Engineer: The target is a histidine kinase from Rhodospirillales, possibly a single domain of it: MTRILLSSANPSGKRTEEILSEIRSDLLVRMVGYGQDPRREMRAILDNNVRILGLLTEAIRLAEENSRVLDQG

The starting antibody Fv is: VH: EVQLVESGGGLVQPGRSLRLSCAASGFTFDDYFMNWVRQAPGKGLEWVSGILSKSDFISYADSVQGRFTISRDNGKNSLYLQMNSLRAEDTALYFCAKTEGFRGFLGGMDVWGQGTMVTVSS VL: QSELTQPRSVSGSPGQSVTISCTGSSSNIGAGLNVHWYQQHPGKAPKLLISGNSNRPSGVPDRFSGSKSGNTASLTISGLQAEDEADYYCQSLDTRLNVHVFGTGTDVTVL

The predicted pose of the binder on its target:
């Protein structure tokens, strides 16, 4: 039984794509501050976060696809 | 000298496909976020899509999601936009633009091409 | 098409100041995202005029200045010159949609 995700047993839960989109939005806001820091190690953090954003975007796309299939159903 | 040169525009019928290209020179292409921005005749600017090299980060405006595919070939210093299922509302001048800042996508678009015109009409 | 609102037009006489507003929402400008400004003369590609709210790229005259507060960014052109007659666009990232958004555009006329 899920604790976070929307289901018949958890009708107040959220869809996977909604939760992932919230995380992505918060990460984008955080990166504004990181981009102003010139330290060498901050470059590596920025590189990782750009990659994390890409992975989140693909995960959101897949979750949206699942939701479309399930909503038709 | 930093330059972007778009090509591949033309007149196409609705429902058909077209592929745009953008040739880049004068900078280390691999390190920069690249964008497609369009402008319908007499209208404002609309961001279409962007891509960052080596991270597989790609984003699309809602109006083109699922129909357009952005890609790049870093060996050829080239950016591409595959446009499928074209509609009349896709008619616009399409610009290629480079975002400032090493491996960032939050900066301004500091270099623009001249644009290539896409007309979708029966 | 765009989510950032600008006045359709502003005008001023040579030497005067004009200010263009750019109003967004809590998912873009209001979330603390930077605002960039572009100048576009007829038949030409846009040119980056202000980046990061207030930074002038090399070659941009100091009569152009930018600021941001809350949901609103502003571009000010002081000492207006005939060559400043153009369209001006603001732009920011929208964090809810992970897309860049442009303002509706402002036509600046020099009287």
């Amino acid at each position: 039984m899920t604790r976070i995700l929307l289901s018949s047993a958890n009708p107040s839960g959220k869809r996977t794509e909604e939760i992932l989109s919230e995380i992505r939005s918060d990460l984008l806001v955080r990166m504004v501050g990181y981009g102003q820091d010139p330290r060498r190690e901050m470059r590596a953090i920025l590189d990782n976060n750009v990659r994390i954003l890409g992975l989140l975007t693909e995960a959101i796309r897949l979750a949206e696809e699942n939701s479309r299939v399930l909503d038709q159903g | 000298e930093v330059q972007l040169v778009e090509s591949g525009g033309g007149l196409v019928q609705p429902g058909r496909s077209l592929r745009l290209s953008c040739a880049a020179s004068g900078f280390t292409f691999d390190d920069y976020f690249m964008n497609w921005v369009r402008q319908a005749p007499g209208k404002g600017l609309e961001w279409v899509s962007g891509i960052l090299s080596k991270s597989d980060f790609i984003s699309y405006a809602d109006s083109v999601q699922g129909r357009f595919t952005i890609s790049r070939d870093n060996g050829k210093n080239s950016l591409y936009l595959q446009m499928n299922s074209l509609r009349a509302e896709d008619t616009a001048l399409y610009f290629c633009a480079k975002t400032e800042g090493f491996r960032g996508f939050l900066g301004g678009m500091d270099v623009w091409g001249q644009g290539t015109m896409v007309t979708v009409s029966s | 098409q765009s989510e950032l609102t600008q006045p359709r037009s502003v005008s001023g006489s040579p030497g005067q100041s004009v200010t263009i507003s750019c109003t967004g929402s809590s998912s873009n400008i209001g979330a603390g995202l930077n605002v960039h400004w572009y100048q576009q003369h007829p038949g030409k590609a846009p040119k980056l005029l202000i980046s990061g709210n207030s930074n002038r790229p090399s070659g941009v005259p100091d009569r152009f200045s930018g600021s941001k507060s809350g949901n609103t960014a502003s571009l000010t052109i002081s000492g207006l010159q005939a060559e400043d007659e153009a369209d001006y666009y603001c732009q920011s990232l929208d964090t809810r949609l992970n897309v860049h958004v442009f303002g509706t555009g402002t036509d600046v006329t020099v009287l």

Analyst: Every structure and every effect on binding discussed here is computed, and none is measured.

Engineer: Numbering runs sequentially along each chain, with H: and L: marking the binder's heavy and light chains and target residues unprefixed. What does L:T95E, in CDR-L3, do?

Analyst: Predicted binding is reduced. A small hydroxyl side chain becomes a longer, charged one, but neither design is placed reliably on the target, so contacts cannot explain the loss.

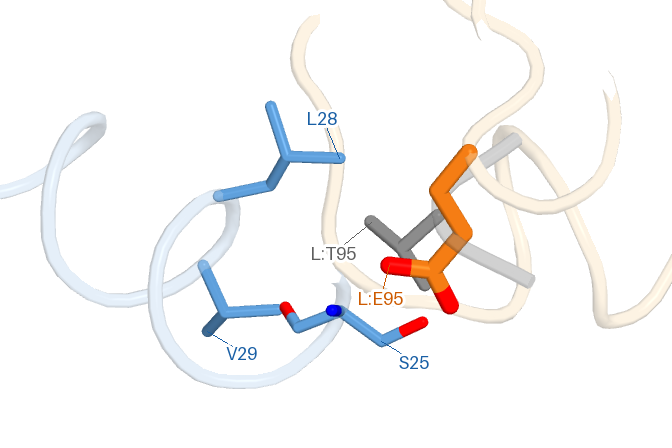
L:T95E is shown with the old side chain in gray, the new one in orange, and target residues S25, L28 and V29 in blue. Each close-up shows one of several predicted models, with close polar atoms joined by dashes; the discussion ignores those that don't recur across predictions.

Engineer: What about H:F102I, in CDR-H3?

Analyst: Predicted binding is essentially unchanged. With either the aromatic ring or the branched aliphatic chain, the binding mode is uncertain. The start remains the running best.

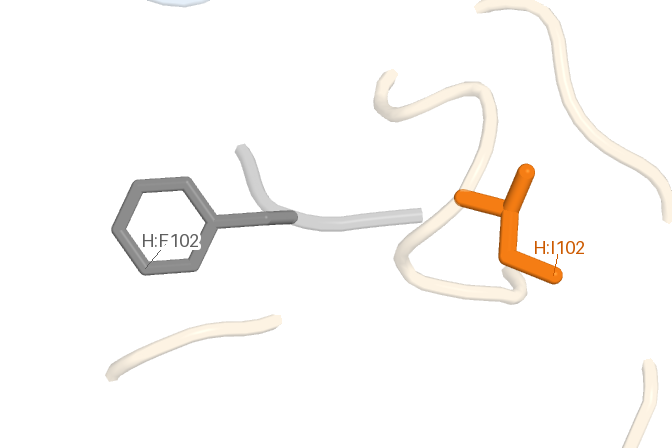
H:F102I is shown with the old binder laid onto the new pose and no target residue near enough to draw.

Engineer: Back in CDR-L3, how does L:T95Y fare?

Analyst: The calculation disfavors it, again without a dependable pose to interpret. Tyrosine and glutamate are both larger than threonine, which may hint at limited room. Threonine stays.

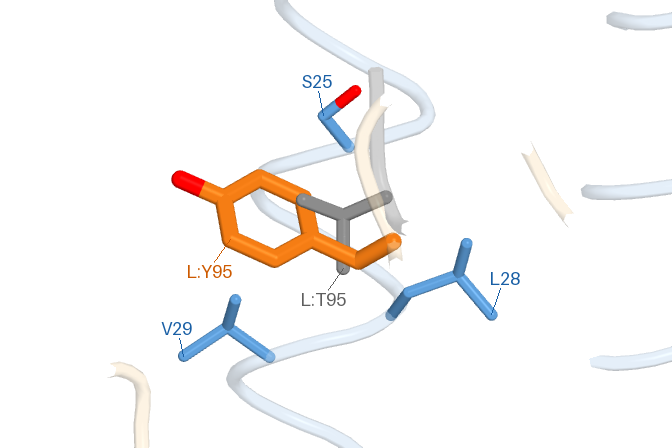
L:T95Y is shown with target residues S25, L28 and V29.

Engineer: And H:L52S, in CDR-H2?

Analyst: That brings a large predicted gain. The binder now adopts a defined pose, in which H:S52 only grazes V50. Since serine contributes so little contact, the likely benefit is the removal of bulk that kept the loop from settling against the target helix. The mutation is carried forward.

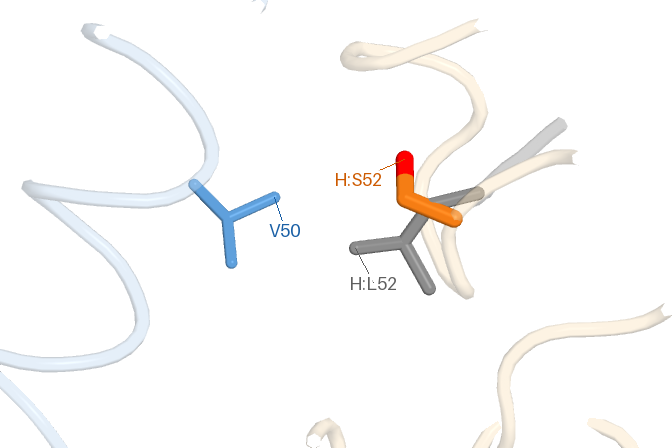
H:L52S is shown beside target residue V50.

Engineer: On that new running best, what does H:D56N do in the same loop?

Analyst: Predicted binding is greatly reduced. Aspartate rests against R51, whereas asparagine only brushes V50, R51 and G54. Also lost are the salt bridge from H:K54 to D47, the packing of H:F57 against V50 and the hydrogen bond from L:N98 to T57. The two side chains are similar in size, which suggests that the negative charge beside R51 helps position the loop.

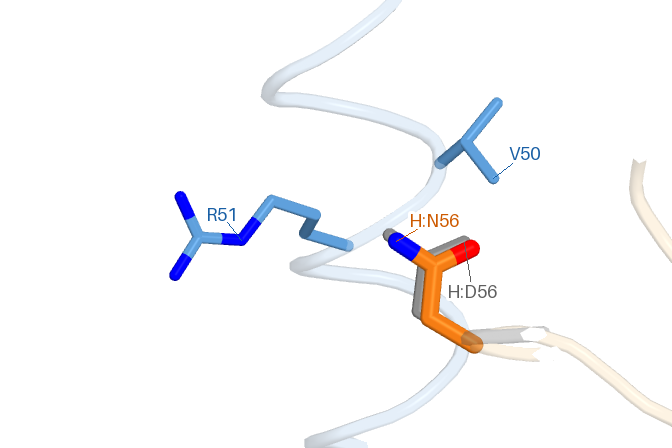
H:D56N is shown with target residues V50 and R51.

Engineer: How about the neighboring mutation, H:F57I?

Analyst: It is strongly disfavored by the calculation. Phenylalanine lies across V50, L53 and G54, and with isoleucine the binder no longer has a reliable placement. Glycine leaves an open patch on a helix, which a flat ring may cover better than a branched chain can.

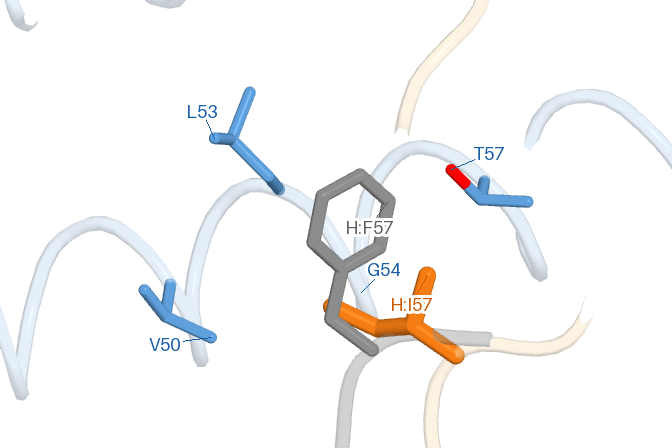
H:F57I is shown with target residues V50, L53, G54 and T57.

Engineer: What happens with H:D56Y?

Analyst: The result is a large predicted loss. Tyrosine still lies against R51, but H:K54 loses its salt bridge to D47 and H:F57 comes away from V50. Touching the arginine is apparently not enough. Both replacements remove the negative charge, consistent with a preference for aspartate here.

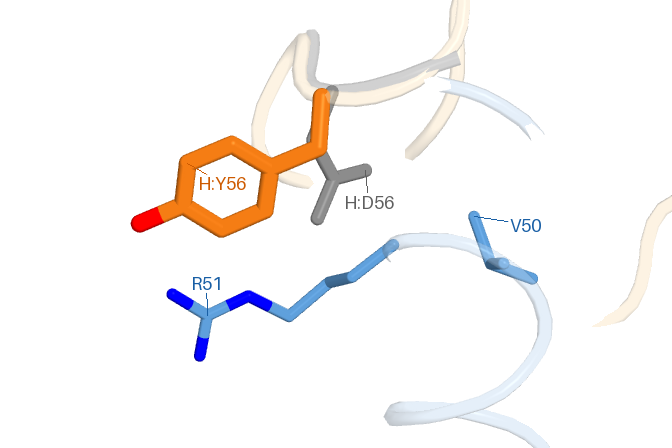
H:D56Y is shown with target residues V50 and R51.

Engineer: In CDR-H3, what does H:F105M give?

Analyst: Predicted binding stays about level. Methionine reaches L28 and L53 as phenylalanine does, so a flexible hydrophobic chain seems able to stand in for the ring. H:F33 and H:F57 lose their packing against V50 at no evident net cost. The running best keeps phenylalanine.

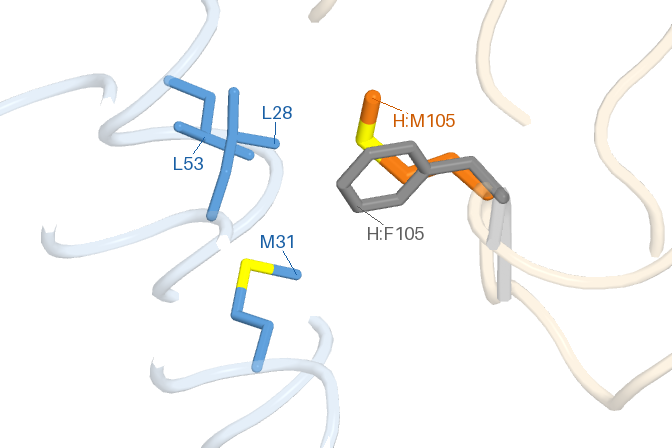
H:F105M is shown with target residues L28, M31 and L53.

Engineer: And L:N34D, in CDR-L1?

Analyst: Predicted binding is sharply reduced. Asparagine makes only glancing contact with V32, yet the aspartate variant has no trustworthy pose. That light contact does not explain so large an effect. One possibility is the cost of taking a charge out of water beside a hydrophobic surface.

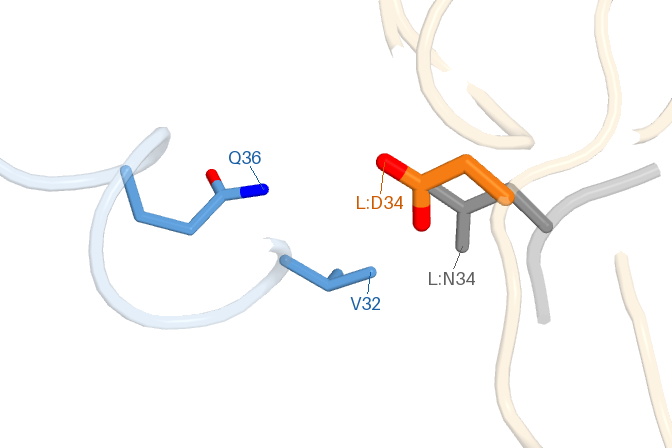
L:N34D is shown with target residues V32 and Q36.

Engineer: The next round is L:N98V, in CDR-L3. How does it compare?

Analyst: Predicted binding is improved, making this the running best. Asparagine sits against R24 and hydrogen-bonds to T57. Valine gives up that bond, keeps R24 and adds L28. Elsewhere, H:F105 gains V50, and L:L33 meets L28 as L:L93 leaves it. Nonpolar packing around L28 appears to be worth more than the polar link.

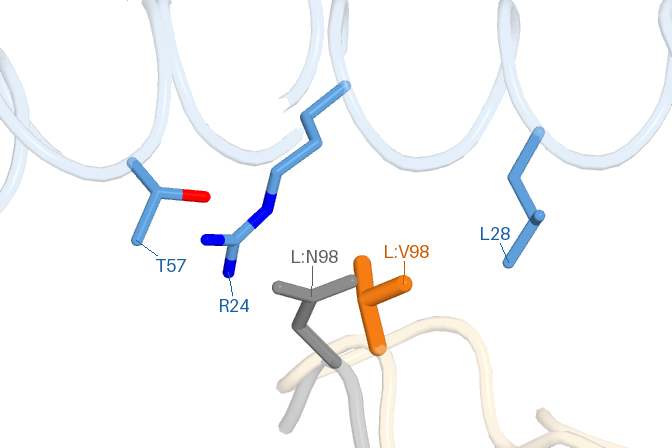
L:N98V is shown with target residues R24, L28 and T57.

Engineer: With that valine in place, what does H:F57I do?

Analyst: Again there is a large predicted loss, this time with a pose to inspect. In the running best, phenylalanine covers L53 and G54, while isoleucine meets V50 and G54 and misses L53. The light chain's contacts shift too: L:L33 gains V29 and L:L93 gains L28, but L:V98 loses L28. Losses in both backgrounds suggest that this position depends on the ring's shape and reach.

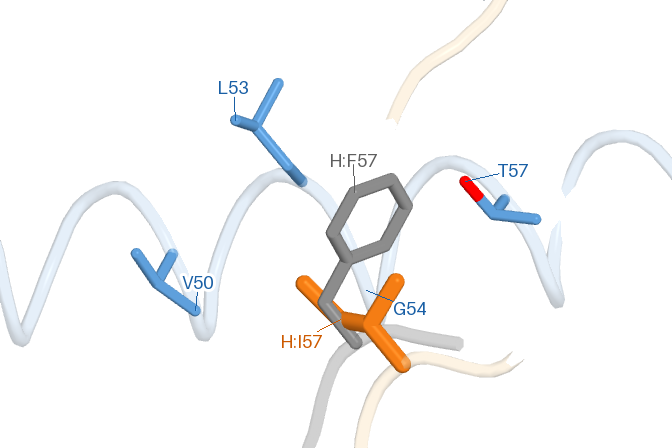
H:F57I is shown near target residues V50, L53, G54 and T57.

Engineer: What about L:L97Q, in CDR-L3?

Analyst: The calculation has no real preference. Leucine and glutamine each just skim R24, so this side chain probably contributes little to the interface. Leucine is retained.

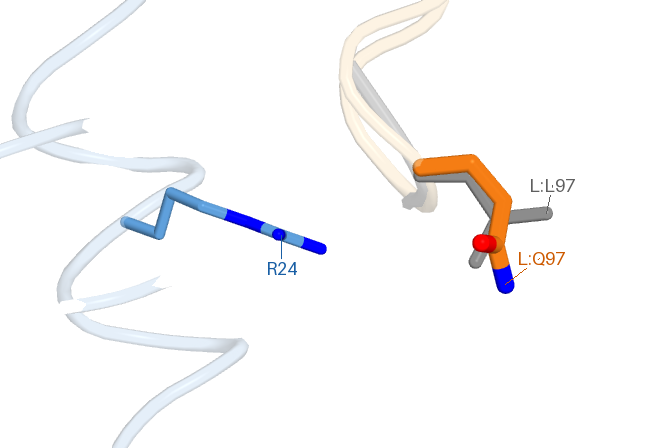
L:L97Q is shown beside target residue R24.

Engineer: How does H:F105L fare?

Analyst: It is favored by the calculation and joins the running best. Phenylalanine contacts L28, M31, V50 and L53. Leucine keeps only L28 and L53, while L:L93 returns to L28. A compact, branched side chain may fit between those target leucines better and let the light chain close in. Methionine made no difference in an earlier background, so shape may matter beyond simply removing the ring.

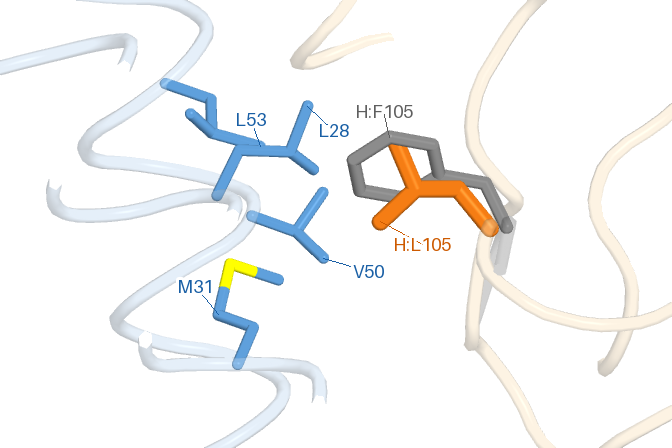
H:F105L is shown with target residues L28, M31, V50 and L53.

Engineer: What does H:S52L, restoring the starting residue, do now?

Analyst: Predicted binding is greatly reduced. Leucine presses against V50, which serine hardly reaches, and H:D56 gains a salt bridge to R51. However, H:F33 loses V50, H:L105 loses L28, and the bridge from H:K54 to D47 breaks. H:R103 gains packing against D47 but also comes close to the like-charged R51. The extra bulk seems to buy local contact while disturbing the wider interface, so serine stays.

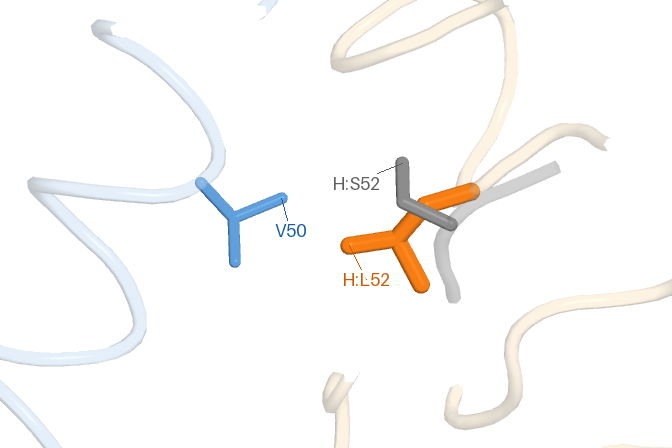
H:S52L is shown beside target residue V50.

Engineer: And L:V98F?

Analyst: That gives a predicted loss. The ring keeps R24 and L28 and extends to L53, but H:L105 loses L53 and the backbone hydrogen bond between L:R96 and R24 disappears. Phenylalanine may crowd its neighbors, where valine supplies a nonpolar surface of a suitable size.

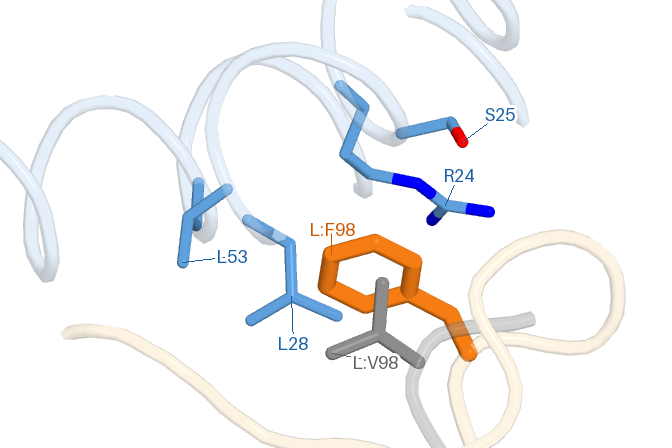
L:V98F is shown with target residues R24, S25, L28 and L53.

Engineer: What comes of H:F102Y?

Analyst: Predicted binding is about the same. Either ring lies against R43, and the added hydroxyl offers no evident advantage. H:L105 loses its contact with L53 without a clear overall penalty. The running best stands.

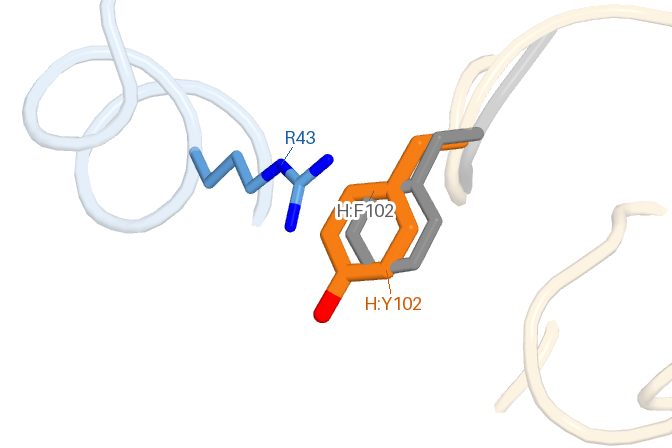
H:F102Y is shown beside target residue R43.

Engineer: How about L:L97Y?

Analyst: It is neutral in the calculation and is not carried forward. Tyrosine, like leucine, scarcely meets R24, though L:L93 slips off L28. Together with the glutamine result, this suggests a tolerant position at the edge of the interface.

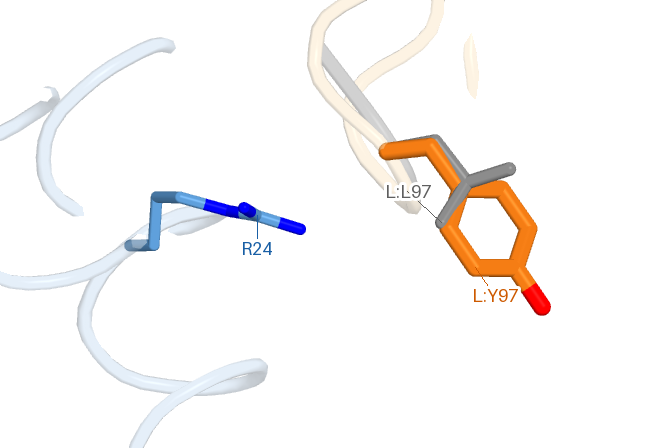
L:L97Y is shown beside target residue R24.

Engineer: And H:F102G?

Analyst: Predicted binding is effectively unchanged, and phenylalanine stays. Glycine gives up the packing against R43 and makes no consistent target contact, so the ring appears dispensable. The bridge from H:K54 to D47 also goes, which cautions against blaming the earlier large losses on that bridge alone.

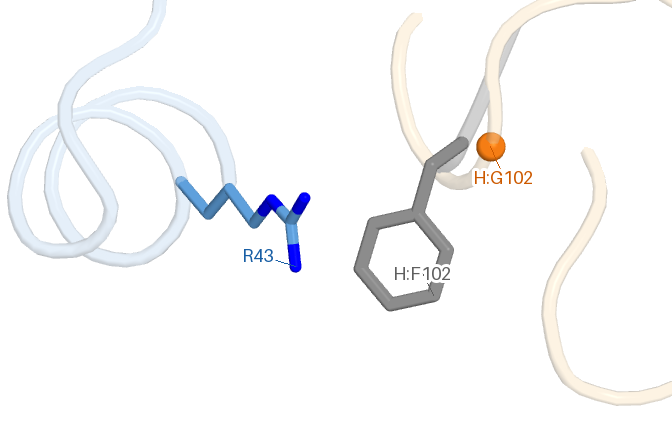
H:F102G is shown with target residue R43.

Engineer: Which design comes out best overall?

Analyst: The one carrying H:L52S, L:N98V and H:F105L. Its predicted binding is greatly improved over the start, and its interface is modelled with confidence. Its sequence is: VH: EVQLVESGGGLVQPGRSLRLSCAASGFTFDDYFMNWVRQAPGKGLEWVSGISSKSDFISYADSVQGRFTISRDNGKNSLYLQMNSLRAEDTALYFCAKTEGFRGLLGGMDVWGQGTMVTVSS VL: QSELTQPRSVSGSPGQSVTISCTGSSSNIGAGLNVHWYQQHPGKAPKLLISGNSNRPSGVPDRFSGSKSGNTASLTISGLQAEDEADYYCQSLDTRLVVHVFGTGTDVTVL

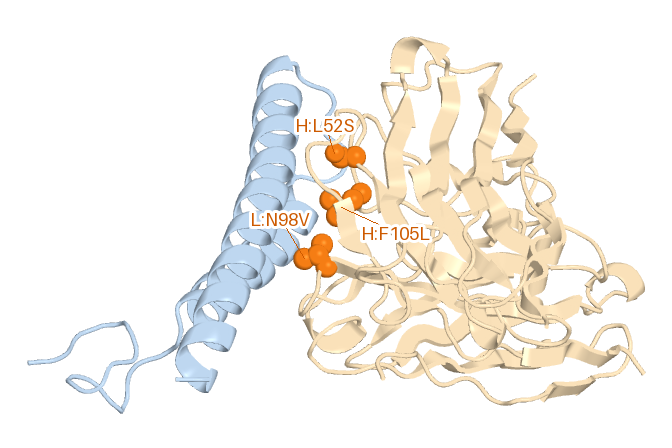
The whole final complex is shown with the target in pale blue, the binder in pale orange and the side chains that differ from the start as orange spheres.

Engineer: So what does this target want from a binder?

Analyst: The predictions favor well-fitted hydrophobic side chains across its helices. L28 is a focus, met by H:L105, L:L33, L:L93 and L:V98. H:L105 also reaches L53, H:F57 covers L53 and G54, H:F33 sits against V50, and H:L106 lies on M31 and V32. Among the variants compared, the preferred choices are an aromatic ring at H:57, leucine at H:105 and a small nonpolar residue at L:98.

Polar contacts surround that patch in the model. H:D56 lies against R51, where its negative charge appears important. H:K54 and H:R103 form salt bridges with D47, while L:T95 and L:R96 make backbone hydrogen bonds with S25 and R24 respectively, though no round isolates the worth of those bonds.

H:102 and L:97 tolerate every replacement tried. Elsewhere, the predictions favor keeping H:52 small and avoiding isoleucine at H:57, a neutral replacement at H:56, aspartate at L:34 and a bulky ring at L:98. They also favor threonine over glutamate or tyrosine at L:95, although those comparisons come from designs with uncertain poses.